Fitting a nanobody to the strands of a histidine kinase

An arginine with glutamates for neighbours marks this site on a Sphingomonas histidine kinase. The surface around it is mostly beta strand, mixing both charges with aromatic and aliphatic side chains. Every structure and outcome described here comes from computation, and nothing has been measured.

Target sequence: MIRQDSIECPCVEAVYAKELSHRAANALQQAIAAVHLSKRGAVDLDDVMVRLHATAALHHVLRRSSGGLVNAADEINDVCAASVAAAGAGDNVTIAVDLDAVLADRAVVRPVLMMVAELVSNAVRHAFPNNTGTVYLEMRHSGMTTFVVVEDDGVCGGWHRPGGQGGDIIDGLARSAGGRVVRSLTPGGSSRVEVILPSLAVAAASPVGHA

Starting nanobody: QVQLQESGGGLVMTGGSLRLSCAVSGRDLDGDFVAWFRQAPGKEREFVSGMYWLSSRKYSADSVKDRFTISRDKTKNTVYLQMNSLKPEDTAVYYCAAVETEDLPDLDDWKELFYWGQGTQVTVSS

In silico complex, binder last:
């Protein structure tokens, strides 16, 4: 833990906690608005309840304790499933997941979980208006670098919208974790977002054990 | 000095198969998109198949996607193109290429950003 007493230096944990709090506050405001609309008959209360449960589930997954060693792939799978449920995409969006198993400290994994939640939610919302699509989520560990990639299969116009908060959150979390974000189109014309991070893997118990 | 060296081209009958290889030296491919292009006489170079080095996702031109498969061997730093059910229209010089994923935008001049091999001739006779 680095101590910098004279100048506030936001660590990744602080950025994560701030963004989690913002997501919760926004969800509450949206829920309050939805309840008011339901009382006027403008939306179905059952739909409001479904959205509230999915939002609570996603928040619960993102809040999980920051201590201990975890398989990062399992944590990311949980966030991906919760994000799909919270987005309400139903059967119209297919999620294809391919994640290297990486033993990591949960505290190091948590900013990745928030980034995955944003990326998957954005991709699902992008595909949802068109009712069909596949979102690909991959994670690879190679050398001193971990790559996390989210790609959709070709609904036009970039799933990343101007003025959206998701893009800024992802860039901020990546920078705080010592990484960066690359946005591009694939040769097939689909949107691809690649998050490049220092390796998530804990150094295995001293490599001396296998030399 | 980055070098891409293709091999495996040759003459083959319609319906036959070939496997092209491309050994890459002088470059770490972890951040790259790798691809095969081809150029028939009098035509412009065209994309055949590609993949991000670290990804399982593969991309192919519609004309070949059921017949050609790109792959790679990370330990040999080598890209492959398995070509099945070859047709006379597949006759071309095949080029291996690599580029950083950051440099793979939708710009018209992206071909100038690739590192290219020398090419290997594939000829499919009827």
């Amino acid at each position: 833990m680095i101590r910098q007493d004279s100048i506030e230096c936001p660590c990744v944990e602080a950025v994560y906690a701030k963004e989690l709090s913002h997501r919760a506050a926004n969800a509450l405001q949206q829920a309050i608005a939805a309840v008011h609309l339901s009382k006027r008959g403008a939306v179905d209360l059952d739909d409001v309840m479904v959205r509230l449960h999915a939002t609570a589930a996603l928040h619960h997954v993102l809040r999980r304790s920051s201590g201990g060693l975890v398989n990062a792939a399992d944590e990311i799978n949980d966030v991906c499933a919760a994000s799909v449920a919270a987005a309400g995409a139903g059967d119209n969006v297919t999620i294809a997941v391919d994640l290297d198993a990486v033993l990591a400290d949960r505290a190091v994994v948590r900013p990745v979980l928030m980034m995955v939640a944003e990326l998957v939610s954005n991709a699902v919302r992008h595909a949802f208006p068109n009712n069909t699509g596949t979102v690909y989520l991959e994670m690879r560990h190679s050398g001193m670098t971990t790559f996390v990639v989210v790609e959709d299969d070709g609904v036009c116009g970039g799933w990343h919208r101007p003025g959206g908060q998701g893009g800024d959150i992802i860039d901020g979390l990546a920078r705080s974790a010592g990484g960066r974000v690359v946005r591009s189109l694939t040769p097939g014309g689909s949107s691809r977002v690649e998050v490049i991070l220092p390796s998530l893997a804990v150094a295995a118990a001293s490599p001396v054990g296998h030399a | 000095q980055v070098q891409l060296q293709e091999s495996g081209g040759g003459l083959v009958m319609t319906g036959g198969s070939l496997r092209l290889s491309c050994a890459v030296s002088g470059r770490d491919l972890d951040g790259d998109f790798v691809a095969w292009f081809r150029q028939a006489p009098g035509k412009e170079r065209e994309f055949v198949s590609g993949m991000y080095w670290l990804s399982s996702r593969k991309y192919s031109a519609d004309s070949v996607k059921d017949r050609f498969t790109i792959s790679r061997d990370k330990t040999k730093n080598t890209v492959y193109l398995q070509m099945n059910s070859l047709k006379p229209e597949d006759t071309a010089v095949y080029y291996c290429a690599a580029v950083e994923t950051e440099d793979l935008p939708d710009l018209d001049d992206w071909k100038e950003l690739f590192y290219w091999g020398q090419g290997t001739q594939v000829t499919v006779s009827s």

Numbering runs sequentially along each chain, with no antibody scheme. Of the nanobody's three binding loops, CDR2 makes most of the starting contacts, reaching that arginine, Arg192, along with target Glu138, Arg140 and Glu151. In CDR1, Asp30 hydrogen bonds to target Ser142, and in CDR3, Glu102 forms a salt bridge with target Arg180. Each design edits the running best nanobody, initially this one, and is compared with it.

1. Problem: Ser55 in CDR2 hydrogen bonds to target Glu138, and Leu104 in CDR3 grazes target Leu185. What happens with Ser55 to Arg and Leu104 to Met? Solution: Computed binding goes down sharply, and the start remains the running best. No reliable pose emerges, so the new contacts are unknown. Arginine might seem suited to a glutamate, but it may be too long for a space that fits serine.

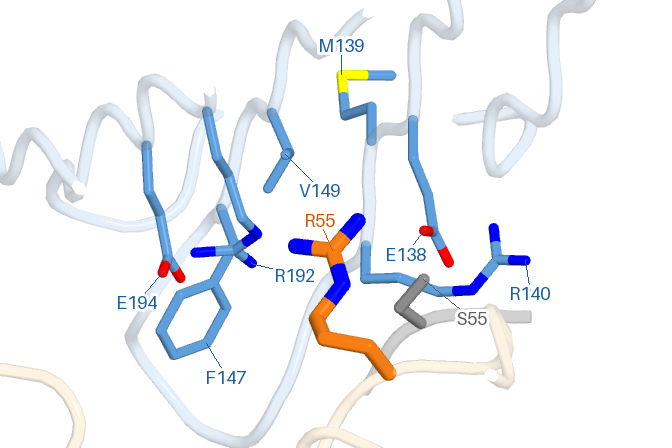
Ser55 to Arg, with the old side chain gray, the new one orange, and target residues including Glu138 and Arg140 blue. Only one of the repeated predictions is pictured each time, with dashes for its possible hydrogen bonds; the text counts only contacts that most of the models share.

2. Problem: In CDR2, Tyr52 rests against target Arg192, while Tyr59 hydrogen bonds to target Glu151 and contacts Thr186. How do Tyr52 to Ala and Tyr59 to His fare? Solution: The pair is predicted to destabilize the complex greatly and is dropped. The nanobody cannot be placed with confidence. Plausibly, alanine removes the ring supporting the arginine, and histidine falls short of the glutamate.

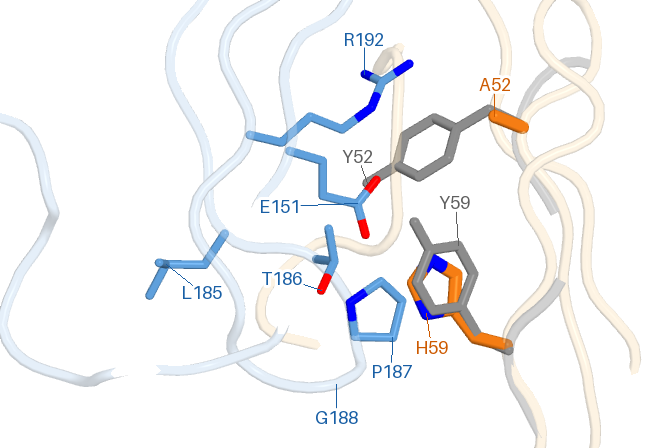
Tyr52 to Ala and Tyr59 to His, laid onto the earlier pose beside target Glu151, Thr186 and Arg192.

3. Problem: In CDR3, Thr101 lightly brushes target Arg192 and Glu194, and Asp103 has no lasting contact. What do Thr101 to Arg and Asp103 to Glu do? Solution: Predicted affinity increases, and both edits carry forward. Arg101 lies against target Glu194 and forms a salt bridge with it. That attraction probably outweighs repulsion from nearby target Arg192. Glu103 still has no steady partner, though its contribution is not tested separately.

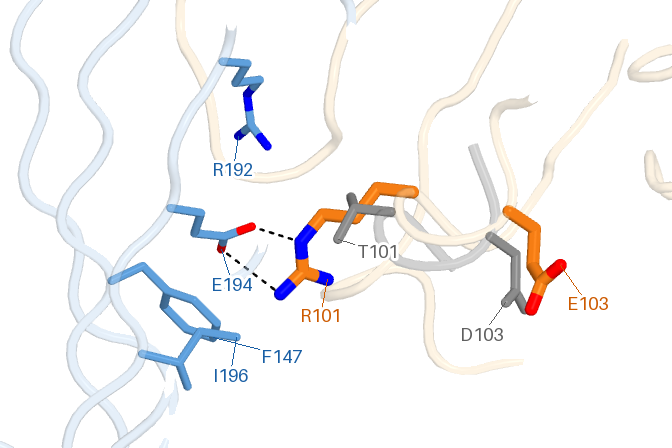
Thr101 to Arg and Asp103 to Glu, with target Phe147, Arg192, Glu194 and Ile196.

4. Problem: Pro105 and Asp106 in CDR3 only skim target Trp159. What follows from Pro105 to Thr and Asp106 to Asn? Solution: Computed binding goes up, making this the running best. Both new residues graze target Leu185, whose backbone now hydrogen bonds with binder Tyr52 and the backbone of binder Leu104. Binder Ser56 replaces Leu54 in bonding to target Arg140. Removing the rigid proline may let the loop align with the target strand.

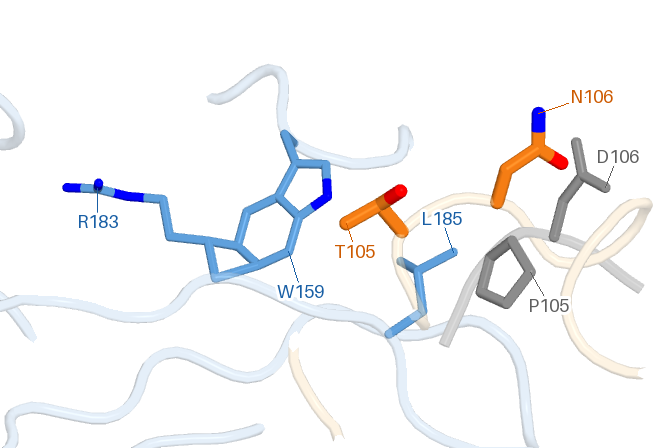
Pro105 to Thr and Asp106 to Asn, with the old binder laid onto the new pose beside target Trp159, Arg183 and Leu185.

5. Problem: Binder Tyr59 bonds to target Glu151 and covers Thr186 and Pro187, while Leu107 in CDR3 leans on target Leu185. What about Tyr59 to Thr and Leu107 to Thr? Solution: Predicted affinity decreases, so neither edit stays. Thr107 keeps its contact, but Thr59 merely skims target Gly188. Threonine seems too short to replace the tyrosine, even though binder Tyr52 gains contacts with target Ser184 and Thr186.

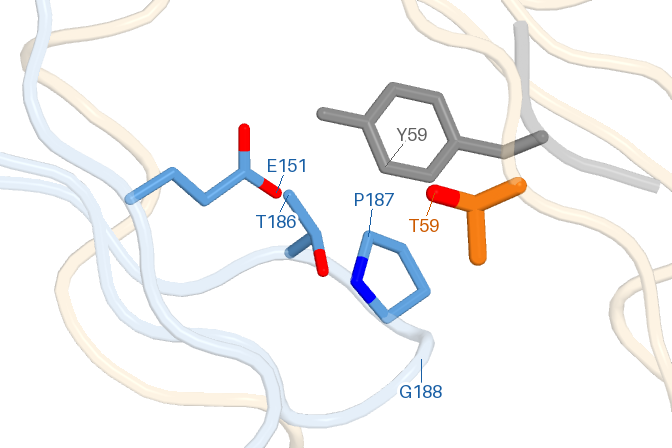
Tyr59 to Thr, with target Glu151, Thr186, Pro187 and Gly188.

6. Problem: Neither Gly31 in CDR1 nor Leu113 in CDR3 touches the target consistently. How do Gly31 to Phe and Leu113 to Phe fare? Solution: Together they are predicted to stabilize the complex, and both join the running best. Phe31 settles against target Thr145 and Phe147, while Phe113 finds no steady contact. The pose shifts: binder Tyr52 moves its hydrogen bond to target Arg192, binder Leu54 leaves target Phe147 and regains Arg140, and binder Phe33 leaves target Pro187. Aromatic packing is a likely benefit, but the rearrangement may also matter.

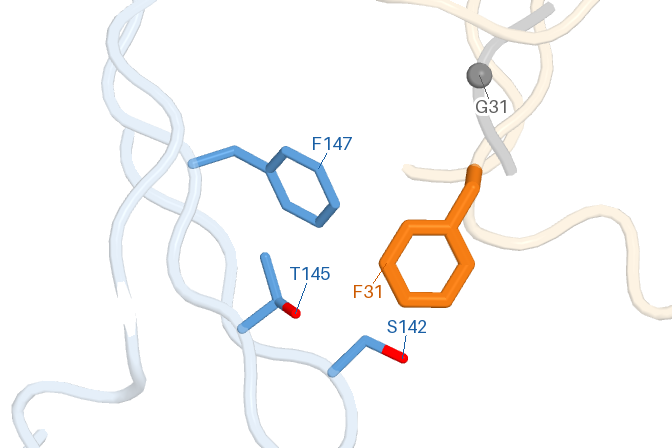
Gly31 to Phe, with target Ser142, Thr145 and Phe147.

7. Problem: In CDR3, Leu104 now brushes target Val182 and Ser184, and Trp110 has no regular partner. What comes of Leu104 to Ile and Trp110 to Pro? Solution: Computed binding is essentially unchanged, and the running best stands. Ile104 makes the same faint contacts, and Pro110 stays unengaged, suggesting that neither side chain bears much load. Added contacts elsewhere, including binder Ser56 with target Glu138, bring no clear advantage.

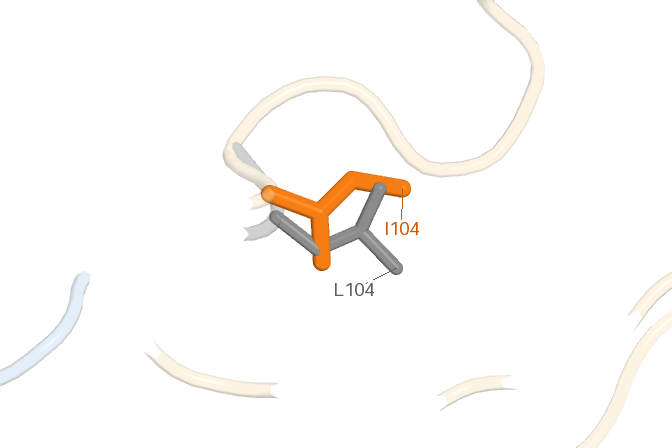
Leu104 to Ile, with no target residue near enough to draw.

8. Problem: Binder Asp30 bonds to target Ser142, while Arg57 in CDR2 lies on target Tyr136 and forms a salt bridge with Glu151. What do Asp30 to Phe and Arg57 to Trp do? Solution: Predicted affinity decreases steeply, and the design is set aside. Phe30 rests on target Ser142, and Trp57 spreads over target Tyr136, Leu137 and Glu138. Broader packing apparently cannot repay the lost hydrogen bond and charge pairing.

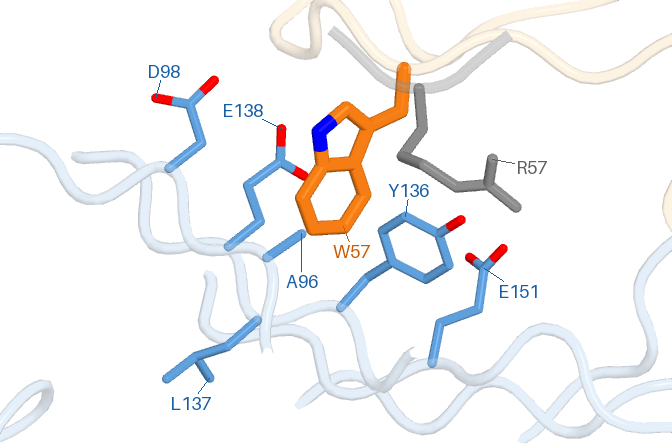
Arg57 to Trp, with target Tyr136, Leu137, Glu138 and Glu151.

9. Problem: Binder Arg101 pairs with target Glu194 and now contacts Phe147, while binder Thr105 shares a backbone hydrogen bond with target Leu185. What happens with Arg101 to Trp and Thr105 to Ser? Solution: Computed binding goes far down, and both edits are discarded. Ser105 preserves the backbone bond, and Trp101 still touches target Phe147 and Glu194. The missing salt bridge is therefore the likeliest cause.

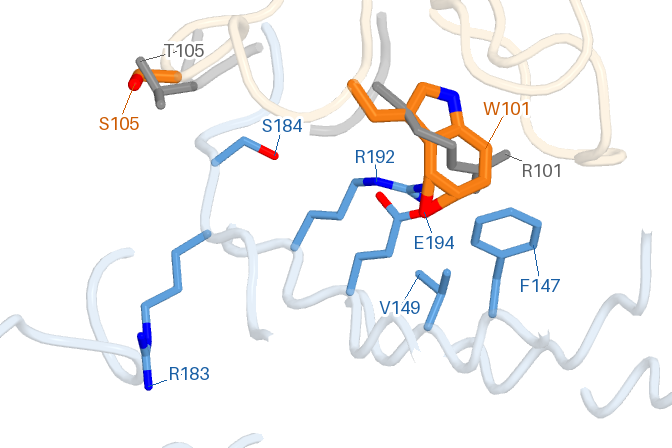
Arg101 to Trp and Thr105 to Ser, with target Phe147, Arg183, Ser184 and Glu194.

10. Problem: Binder Phe31 sits on target Thr145 and Phe147, and binder Tyr59 spans target Glu151, Thr186 and Pro187. What follows from Phe31 to Ser and Tyr59 to Asn? Solution: A large decrease in predicted affinity leaves the running best in place. Ser31 hardly reaches target Phe147, and Asn59 retains only target Pro187. These smaller side chains probably surrender too much packing, along with the bond to the glutamate.

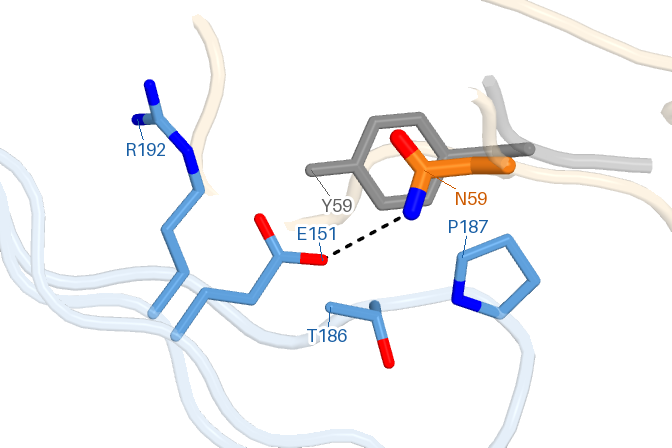
Tyr59 to Asn, with target Glu151, Thr186, Pro187 and Arg192.

11. Problem: Binder Tyr52 and Tyr59 pack against and hydrogen bond to target Arg192 and Glu151, respectively. How do Tyr52 to Arg and Tyr59 to Phe fare? Solution: They are predicted to destabilize the complex severely and are not kept. With no dependable pose, only chemistry offers an explanation: Arg52 would face another positive charge, and Phe59 lacks the hydroxyl that bonds to the glutamate. Either could be responsible.

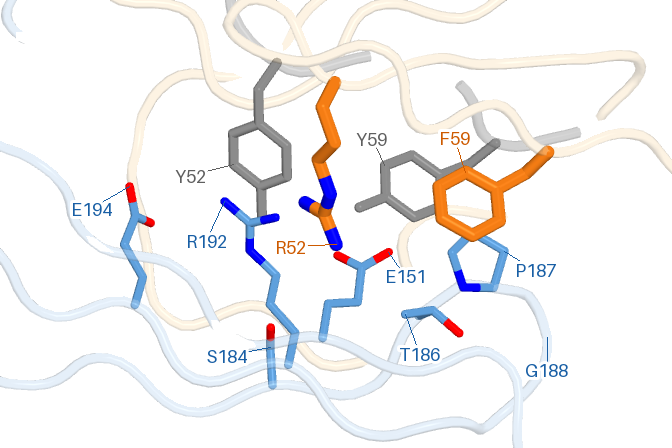
Tyr52 to Arg and Tyr59 to Phe, with target Glu151, Thr186, Pro187 and Arg192.

12. Problem: Binder Arg57 and Arg101 form salt bridges with target Glu151 and Glu194, respectively. What comes of Arg57 to His and Arg101 to Ser? Solution: Computed binding goes down heavily, so the arginines stay. His57 still touches target Tyr136 and hydrogen bonds to Glu151, while Ser101 only grazes target Val182 and Glu194. Shorter, largely neutral side chains seem to be poor substitutes for charged ones here.

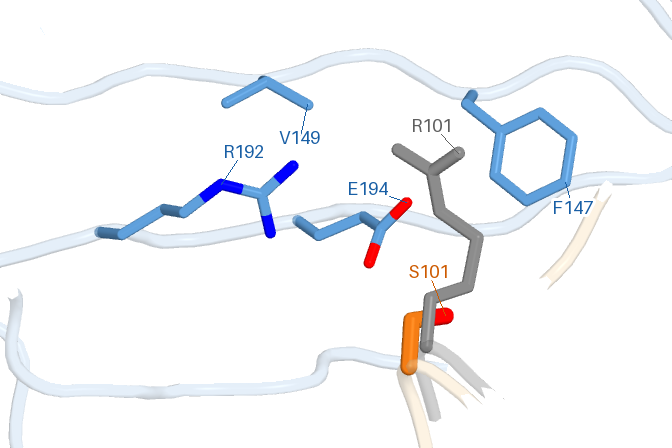
Arg101 to Ser, with target Phe147, Val149, Arg192 and Glu194.

13. Problem: Leu54 in CDR2 meets target Arg140 through packing and a backbone hydrogen bond, and Asp108 in CDR3 rests on target Pro187. What about Leu54 to Pro and Asp108 to Glu? Solution: Predicted affinity decreases, and the pair is dropped. Glu108 keeps its contact. Pro54 touches target Arg140, Ser142 and Phe147 but loses the backbone bond. Although binder Ser56 gains hydrogen bonds, CDR1 loses its links to target Ser142 and Thr145, suggesting that proline disturbs how the neighbouring loops sit.

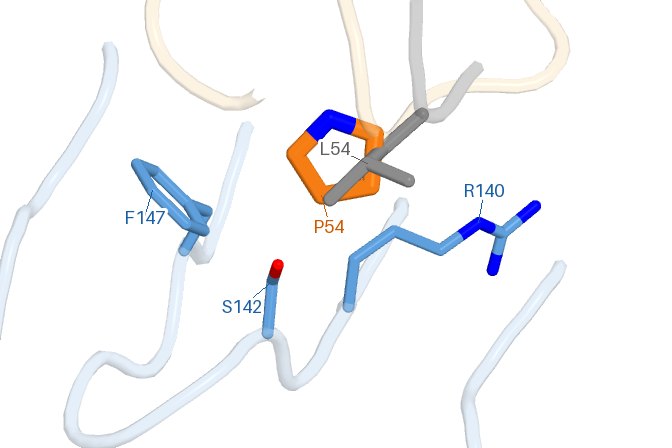
Leu54 to Pro, with target Arg140, Ser142 and Phe147.

14. Problem: Binder Arg101 engages target Phe147 and Glu194, while binder Asn106 skims target Leu185. What do Arg101 to Tyr and Asn106 to Ala do? Solution: The edits are predicted to destabilize the complex strongly, and neither carries forward. Ala106 makes the same light contact, and Tyr101 lies against both of the arginine's partners. Again, a ring preserves packing without the charge, which probably explains the loss.

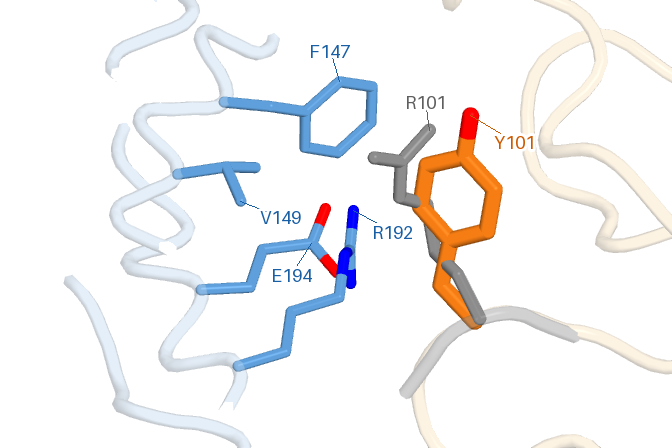
Arg101 to Tyr, with target Phe147, Val149, Arg192 and Glu194.

15. Problem: Binder Asp30 bonds to target Ser142, and binder Arg101 pairs with target Glu194. What happens with Asp30 to Ile and Arg101 to Leu? Solution: Computed binding goes down by a wide margin, and the running best holds. Ile30 brushes target Ser142 and Phe147, while Leu101 contacts target Val182, Glu194 and Ile196. Hydrophobic contact apparently does not replace the polar interactions removed.

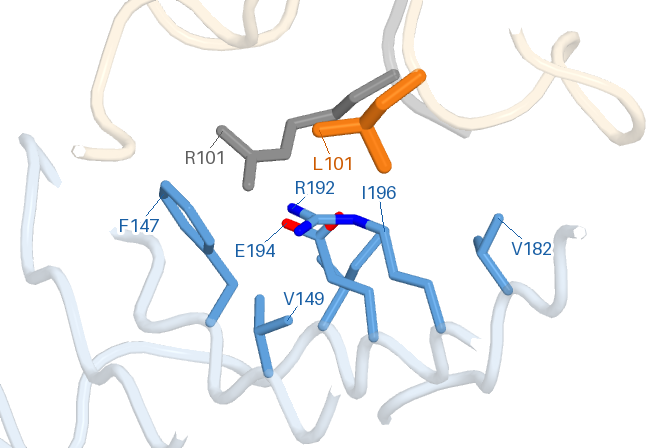
Arg101 to Leu, with target Phe147, Val182, Glu194 and Ile196.

The overall best is design 6, with a confidently modelled interface and much higher predicted affinity than the start. It carries Gly31 to Phe, Thr101 to Arg, Asp103 to Glu, Pro105 to Thr, Asp106 to Asn and Leu113 to Phe.

Final nanobody: QVQLQESGGGLVMTGGSLRLSCAVSGRDLDFDFVAWFRQAPGKEREFVSGMYWLSSRKYSADSVKDRFTISRDKTKNTVYLQMNSLKPEDTAVYYCAAVEREELTNLDDWKEFFYWGQGTQVTVSS

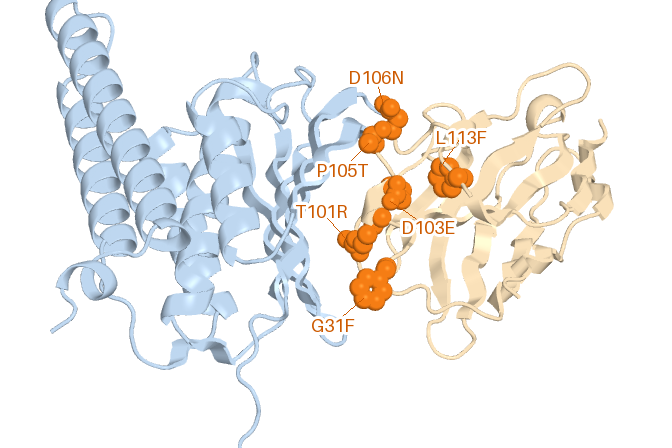
The final complex, with the target pale blue, the binder pale orange and side chains that differ from the start as orange spheres.

What does this target want from a binder? Because the edits come in pairs, individual roles are inferred, but the predictions favor matched charges: binder Arg57 against target Glu151 and binder Arg101 against target Glu194, alongside the unedited pairing of binder Glu102 with target Arg180. They also favor tyrosines at binder positions 52 and 59, each offering a ring for packing and a hydroxyl for bonding.

Around these, the favored binder has an aromatic residue at 31 for target Phe147, small hydrogen bonding side chains at 30 and 55, and a CDR3 backbone that pairs with target Leu185 through Thr105 and Leu107. The predictions argue against proline at 54, arginine at 52 or 55, shortening the tyrosines, and trading a salt bridge for a neutral side chain, however well it packs.